Student: The target is a type I restriction modification DNA specificity domain-containing protein from the Terrabacteria group.

Target sequence: MAEWKECILSTIIDLIGGGTPKTSNDEYWNGDIPWLSVKDFKDANRYVYKTEKTITKQGLDNSSTKLLQHDDIIISARGTVGEMAMIPFPMAFNQSCYGIRAKENINKTFLFYLVKNSIRELKAITHGSVFDTITKETFSNIEVKVPDERTQEVISSILTNIDDKIDENIKINNNLYAKQLGKYTCL

Starting binder: SESLSELLKEIKKKVEEIDKVNKELNKKAIELFEEAEEDGDEEGMEAVIKAHQGWIKILFKILDALIKL

This is the structural model for those sequences.
């Protein structure tokens, strides 16, 4: 009989700090590697695909920024705190965010919803007050329940099915709205 | 457990039923919008957009409820 295991969130993830390549060095910028800031993903439902800024491999190798991988999580730690997205392909990121990487036996998609729910519950406890910052200690103070890997897969497939429908419907709604505005504003 | 497995199987089946409803609602929304657009009925177009937004809000509530499970 599979039981849900109580644990501390920080024990099931690896936290990854980011950085900013020296902005005065043009060789570090406008390359092939997307470089995330919170403005790139604050409006994302699940995955972030585009960034305003990109860096070169030289920028990556000569700075404290790190590369996130497919299905890693990004979370904003400063400014607009607690915004989240999943990473669809390798991306770097600034120092105002953390990368969150699942440890072994933790399904990456399940982890996204687990962290999302944990942040939402923490905000509710504080009566909608915004955290000043998210720190490594924040994750050490969050208790979670984790089922076995098979159950994580089933739960994540159910959640992504609904989330994918939301994404599709938002696109349809935006297209209808754009048609309405274009017809009456473009004349 | 077996009872949790049965619950998740039932939830997955219900989510598949929601997929059919979602496809039908999207098709109807597009049809009604296009009818209003042909008639120059801006209030009709706005009403369709807002009703469709209401369905999106329902899907978010379903997702939120499932996440809490």
């Amino acid at each position: 009989m599979a039981e849900w295991k109580e644990c501390i969130l920080s024990t099931i993830i690896d936290l990854i700090g980011g950085g900013t390549p020296k902005t005065s060095n043009d060789e570090y910028w406008n390359g092939d590697i997307p470089w995330l800031s919170v403005k790139d993903f604050k409006d994302a439902n699940r995955y972030v695909y585009k960034t305003e800024k990109t860096i070169t491999k030289q920028g990556l190798d000569n700075s404290s920024t790190k590369l996130l991988q497919h299905d890693d999580i990004i979370i904003s730690a400063r400014g607009t705190v607690g915004e989240m997205a999943m990473i669809p392909f390798p991306m770097a990121f600034n120092q105002s965010c953390y990368g969150i990487r699942a440890k072994e036996n933790i399904n990456k998609t399940f982890l996204f919803y687990l962290v999302k729910n944990s942040i939402r519950e923490l905000k509710a406890i504080t009566h909608g007050s915004v955290f000043d910052t998210i720190t490594k200690e924040t994750f050490s103070n969050i208790e979670v329940k984790v089922p076995d890997e098979r159950t994580q897969e089933v739960i994540s497939s159910i959640l992504t099915n609904i989330d994918d429908k939301i994404d599709e419907n938002i696109k349809i709604n935006n297209n209808l709205y754009a048609k309405q505005l274009g017809k009456y504003t473009c004349l | 457990s077996e009872s949790l497995s049965e619950l998740l199987k039932e939830i997955k089946k219900k989510v598949e039923e929601i997929d059919k409803v979602n496809k039908e609602l999207n098709k109807k929304a597009i049809e009604l919008f296009e009818e209003a657009e042909e008639d120059g009925d801006e209030e009709g177009m706005e009403a369709v957009i807002k009703a469709h937004q209401g369905w999106i809000k329902i899907l978010f509530k379903i997702l939120d409820a499932l996440i809490k499970l």

Tutor: Every structure and binding outcome here comes from prediction, not measurement.

Student: What happens with L8V, N22Q and E42Y in the binder?

Tutor: L8 rests against target V154 and I155, N22 touches target K165 and hydrogen-bonds to N169, and E42 grazes target Q180. Computed binding drops sharply. Q22 and Y42 gain contacts, but V8 hardly reaches the target, and binder I18 and I62 lose target I162. The lost hydrophobic packing probably outweighs the gains.

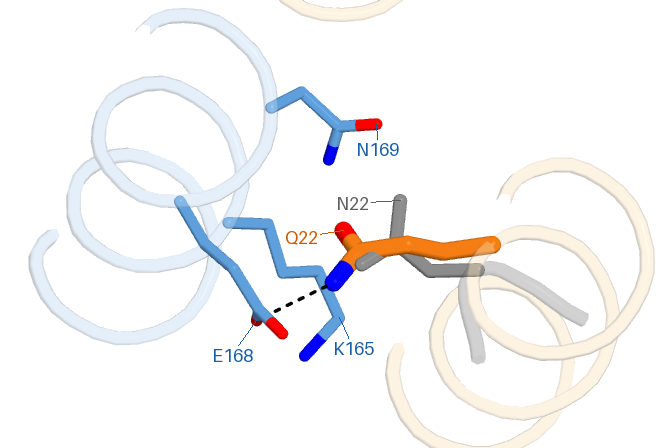
N22Q beside target K165, E168 and N169, with the old side chain gray, the new one orange and target residues blue. These views use one predicted model apiece and draw its polar contacts as dashes; a bond that most other predictions lack is treated as absent in the text.

Student: What about E2P, D64E and L66N?

Tutor: E2 has no lasting contact, D64 forms a salt bridge with target R120, and L66 brushes target I158, L159 and I162. This variant is far less likely to bind, by the model, and has no reliable placement. Polar asparagine may suit that hydrophobic patch poorly.

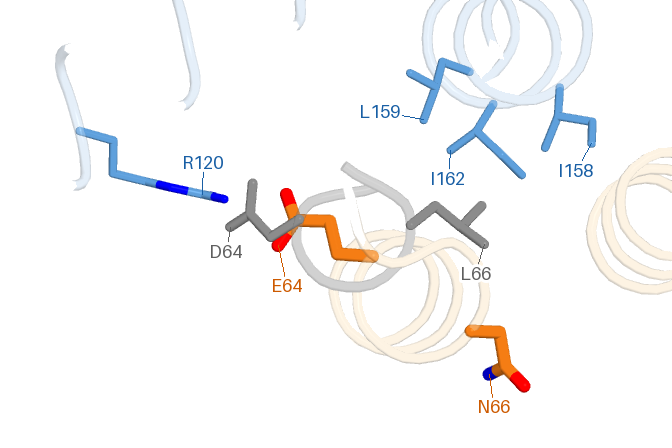
L66N and D64E overlaid on the earlier pose, near target R120, I158, L159 and I162.

Student: And L4K, N22Y and I67F?

Tutor: L4 touches target W4, N22 bonds to target N169, and I67 sits against target Y113, N117 and L159. Predicted binding is greatly reduced. No dependable complex emerges, so crowding by the new aromatic rings is only a guess.

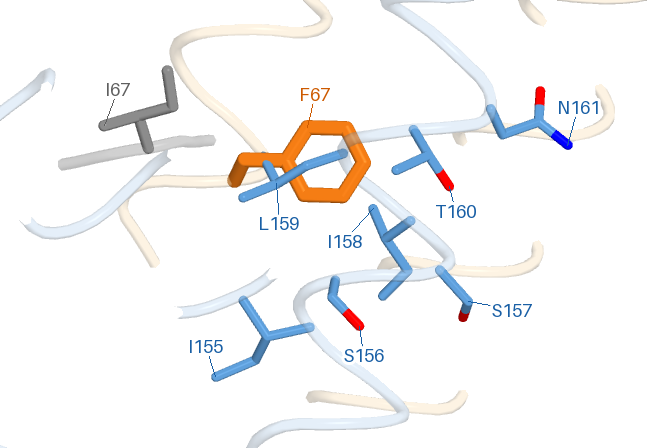
I67F overlaid on the earlier pose, near target I155, I158 and L159.

Student: How do L4S, N22I and L69W fare?

Tutor: L4 again starts against target W4 and N22 against target K165 and N169, while L69, at the binder's end, has no regular partner. The edits are predicted to weaken binding severely, leaving the pose uncertain. Isoleucine cannot make asparagine's side-chain hydrogen bond, which may contribute.

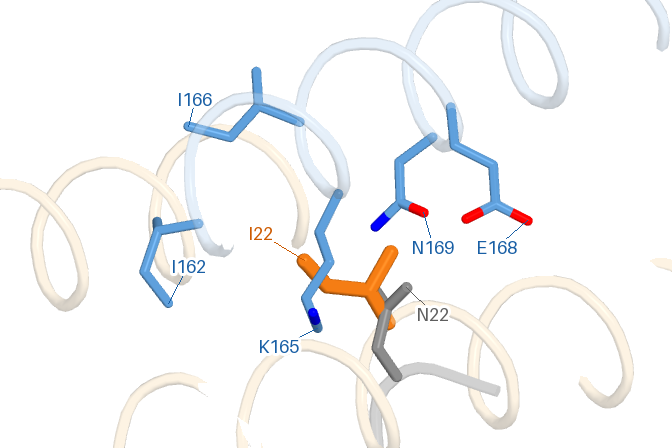
N22I overlaid on the earlier pose, near target K165, E168 and N169.

Student: What do K12Y, D64P and L69I do?

Tutor: K12 lies against target I158, D64 pairs with target R120, and L69 makes no stable contact. Computed binding goes far down, with no trustworthy pose. Proline cannot form the salt bridge and probably distorts the binder's second helix.

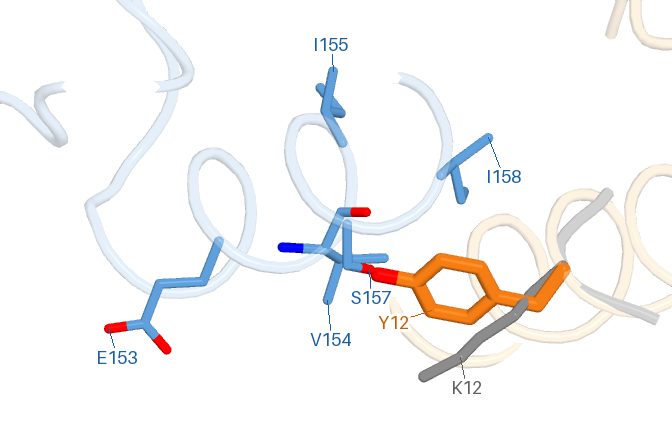
K12Y overlaid on the earlier pose, near target V154, S157 and I158.

Student: How about L4I, E42M and F60K?

Tutor: L4 meets target W4, E42 skims target Q180, and F60 covers target I166 and I170. Predicted binding is about the same, so the starting binder remains the best design so far. I4 shifts to target M1, M42 reaches target K183 and Y184, and K60 keeps target I166. Lysine's long carbon chain may partly replace the ring, or gains and losses may cancel.

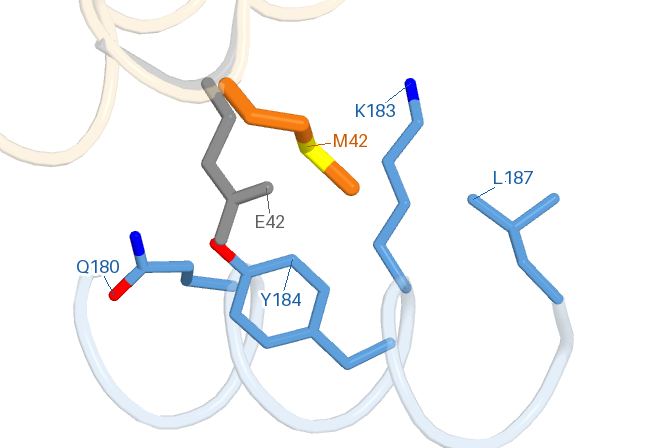
E42M beside target Q180, K183 and Y184.

Student: What comes of I30V, E37D and I62V?

Tutor: I30 lightly touches target I172, E37 has no consistent partner, and I62 leans on target I162. By the model, binding becomes much less likely, and the binder's position is unresolved. Each side chain loses a carbon, perhaps loosening the interface or the binder's own fold, but these modest contacts hardly explain so large a drop.

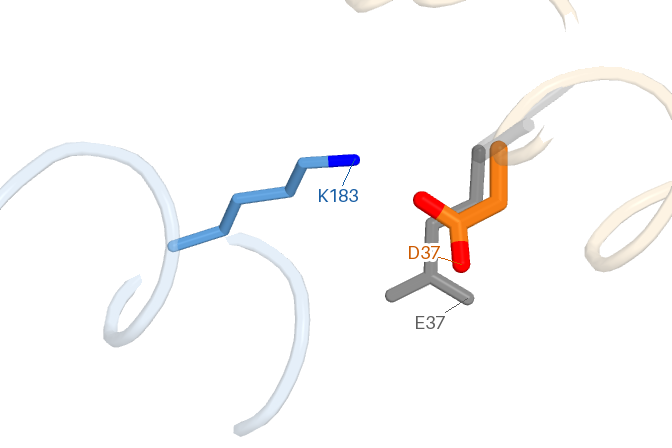
E37D overlaid on the earlier pose, near target K183.

Student: And S1A, F33I and E37F?

Tutor: S1 and E37 make no lasting contact, whereas F33, in the first helix, nestles against target L176, K179 and Q180. This combination is predicted to impair binding badly, and yields no credible pose. Isoleucine may fail to fill the ring's space, though E37F could also matter.

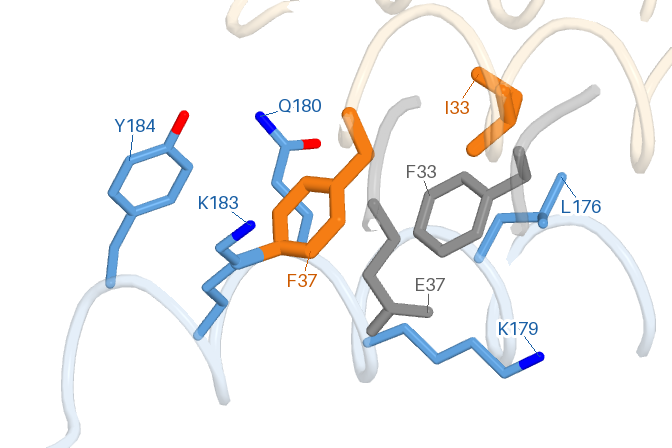
F33I and E37F near target L176, K179, Q180, K183 and Y184.

Student: What happens with K12Q, E42Q and I67M?

Tutor: K12 contacts target I158, E42 just reaches target Q180, and I67 meets target Y113, N117 and L159. Predicted binding is improved, and all three edits carry forward in the best design so far. Both glutamines keep the old contacts, while M67 keeps its own and adds target K116. Flexible methionine may fit that patch better, although the edits are not tested separately.

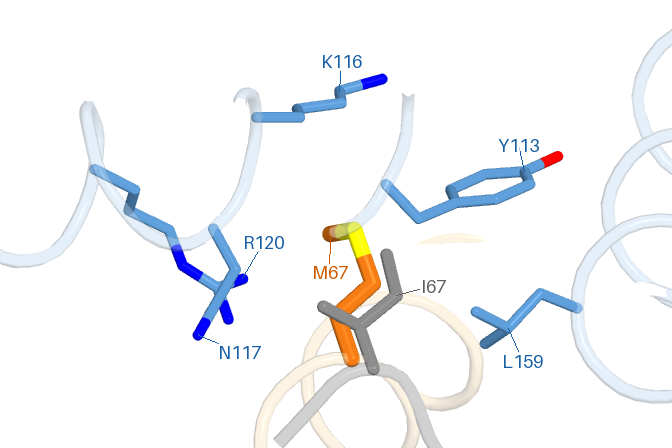
I67M among target Y113, K116, N117, R120 and L159.

Student: From there, what about I18N, L59R and F60Y?

Tutor: I18 rests on target I162 and K165, L59 on target K165 and I166, and F60 on target I166. Computed binding falls steeply. R59 keeps its neighbours and Y60 adds a hydrogen bond to target N45, but N18 loses contact, and binder I62 and L63 lose packing. Polar groups at 18 and 59 probably suit this hydrophobic stretch poorly.

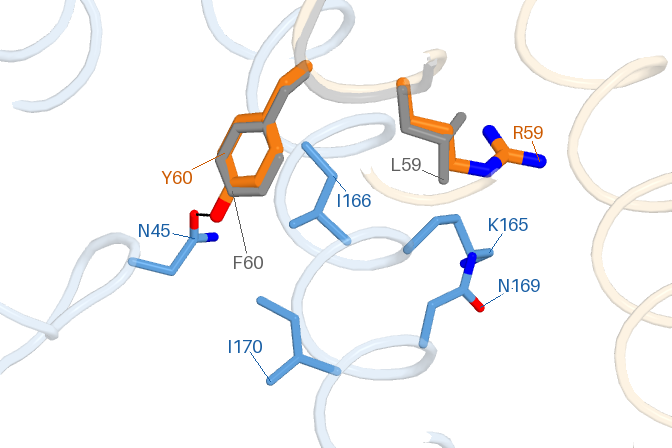
L59R and F60Y near target N45, K165 and I166.

Student: How do S3T, E46S and F60E turn out?

Tutor: S3 has no regular partner, E46 brushes target Q180, and F60 touches target I166. Predicted binding is essentially unchanged, so the variant is set aside. S46 hydrogen-bonds to target Q180, E60 still contacts target I166, and binder L63 gains target D163. Position 60 seems not to need a ring.

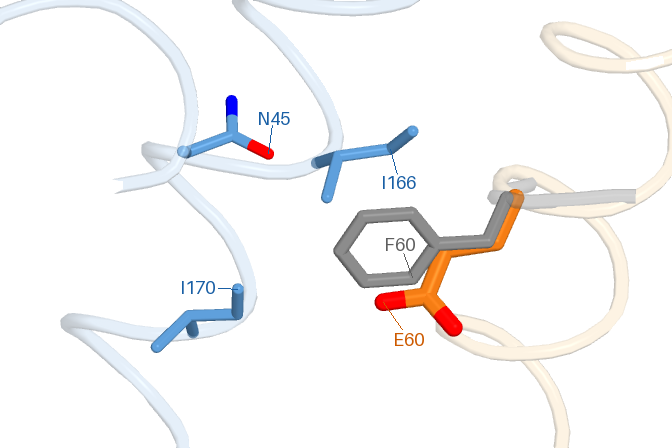
F60E near target N45, I166 and I170.

Student: And I11E, I56T and L59E?

Tutor: I11 sits on target I158, I56 against target N169, I170 and N173, and L59 against target K165 and I166. The model finds this variant much less likely to bind and cannot place it reliably. Burying charges against isoleucines is probably costly, and threonine offers less packing surface.

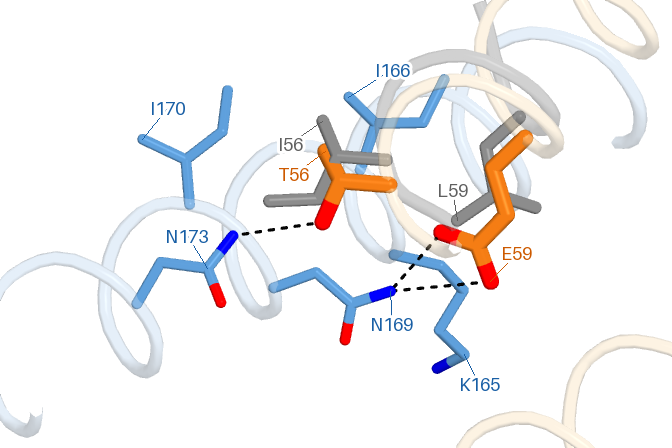
L59E and I56T near target K165, I166, N169, I170 and N173.

Student: What about L7K, E46S and F60E?

Tutor: L7 has no stable target contact, E46 grazes target Q180, and F60 lies on target I166. Computed binding goes up, making this the best design so far, with all three edits kept. Again S46 bonds to target Q180, E60 retains target I166, and binder L63 gains target D163. Since the version with S3T shows no gain, having L7K instead appears to matter. K7 has no steady partner either, so the contacts do not explain why.

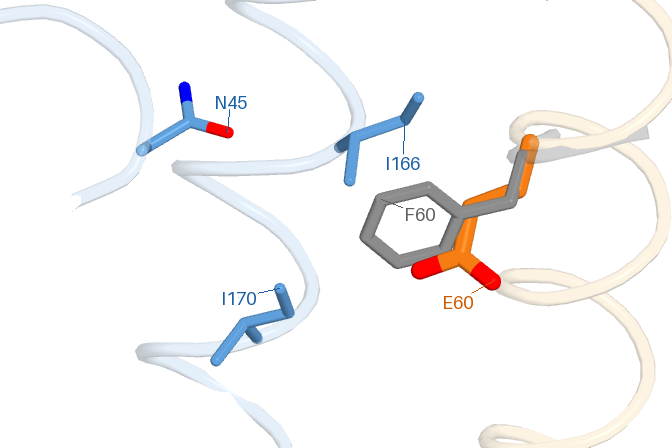
F60E alongside target N45, I166 and I170.

Student: What do D19N, F33H and L63F do to that design?

Tutor: D19 forms a salt bridge with target K165, F33 covers target L176, K179 and Q180, and L63 touches target L159, I162, D163 and I166. The edits are predicted to weaken binding. N19 trades the bridge for a hydrogen bond to target N161, and H33 keeps only target L176, bonding to its backbone. F63 adds target Y113, but binder D64 loses some contact with target R120. The missing charge or the bulkier ring could be responsible.

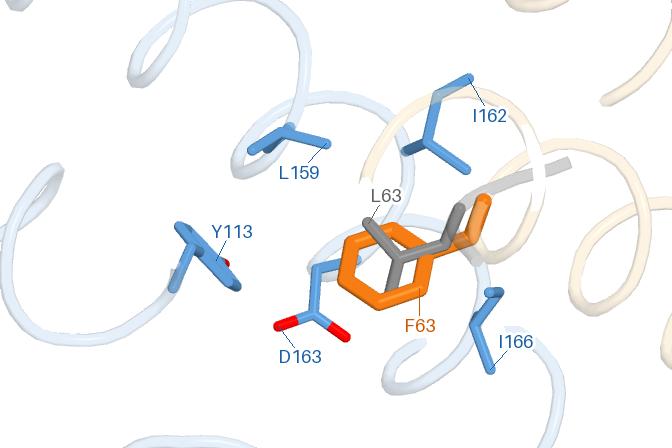
L63F among target Y113, L159, I162, D163 and I166.

Student: And F33H and L63F with D64E?

Tutor: F33 and L63 start as just described, and D64 holds target R120 through packing, a backbone hydrogen bond and a salt bridge. Predicted binding is reduced. H33 and F63 repeat their new contacts, E64 keeps only the bridge, and binder M67 loses target K116. Larger residues at 63 and 64 may displace this end of the helix.

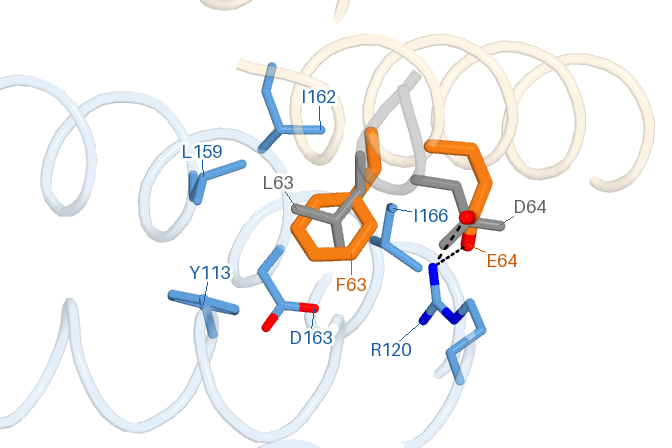
L63F and D64E near target Y113, R120, L159 and D163.

Student: How about V15L, V21L and F33H?

Tutor: V15 touches target N161 and I162, V21 has no lasting contact, and F33 spans target L176, K179 and Q180. Computed binding holds about level, so the edits are not kept. L15 adds target I158, L21 stays uninvolved, and H33 again bonds to the backbone of target L176. Histidine thus seems tolerable, casting suspicion on L63F in the previous two variants, unless gains here mask a cost.

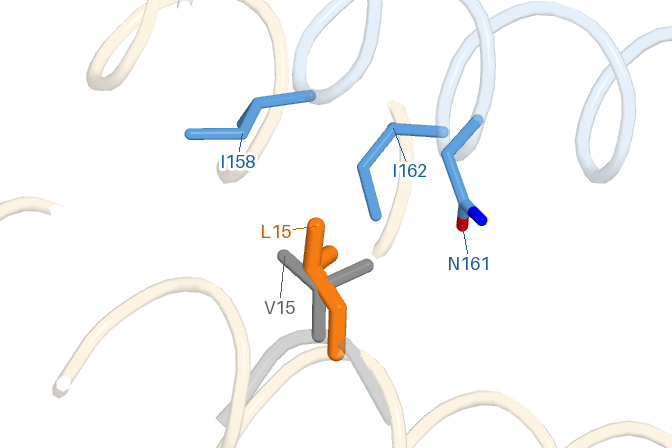
V15L beside target I158, N161 and I162.

Student: Which design is best overall?

Tutor: The one carrying L7K, K12Q, E42Q, E46S, F60E and I67M. By the model, it is far more likely to bind than the start, and its interface is confidently predicted.

Final binder: SESLSEKLKEIQKKVEEIDKVNKELNKKAIELFEEAEEDGDQEGMSAVIKAHQGWIKILEKILDALMKL

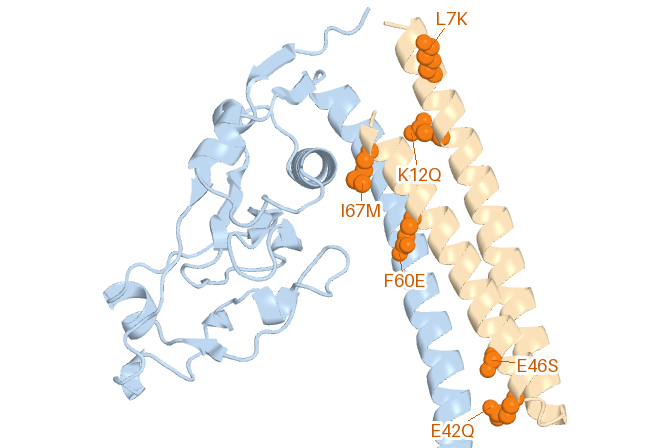
The whole final complex, with the target pale blue, the binder pale orange and side chains that differ from the start as orange spheres.

Student: So what does this target want from a binder?

Tutor: The predictions favor two helices laying hydrophobic side chains along target V154, I158, I162, I166, I170 and L176. Binder L8, I11, V15, I18, F33, I49, I56, L59 and L63 supply them. Around that strip, binder D19 and D64 pair with target K165 and R120, binder N22 and N26 hydrogen-bond to target N169, and binder H52 and Q53 to target N173.

They also favor, in combination, flexible methionine at binder position 67, neutral polar residues at 42 and 46 facing target Q180, glutamine at 12 and lysine at 7, while position 60 tolerates a charge. They weigh against shrinking the hydrophobic strip or making it polar, replacing binder N22, aromatic rings at 63 or 67, and proline or glutamate at 64. Because the edits come in groups, each of these preferences remains an inference.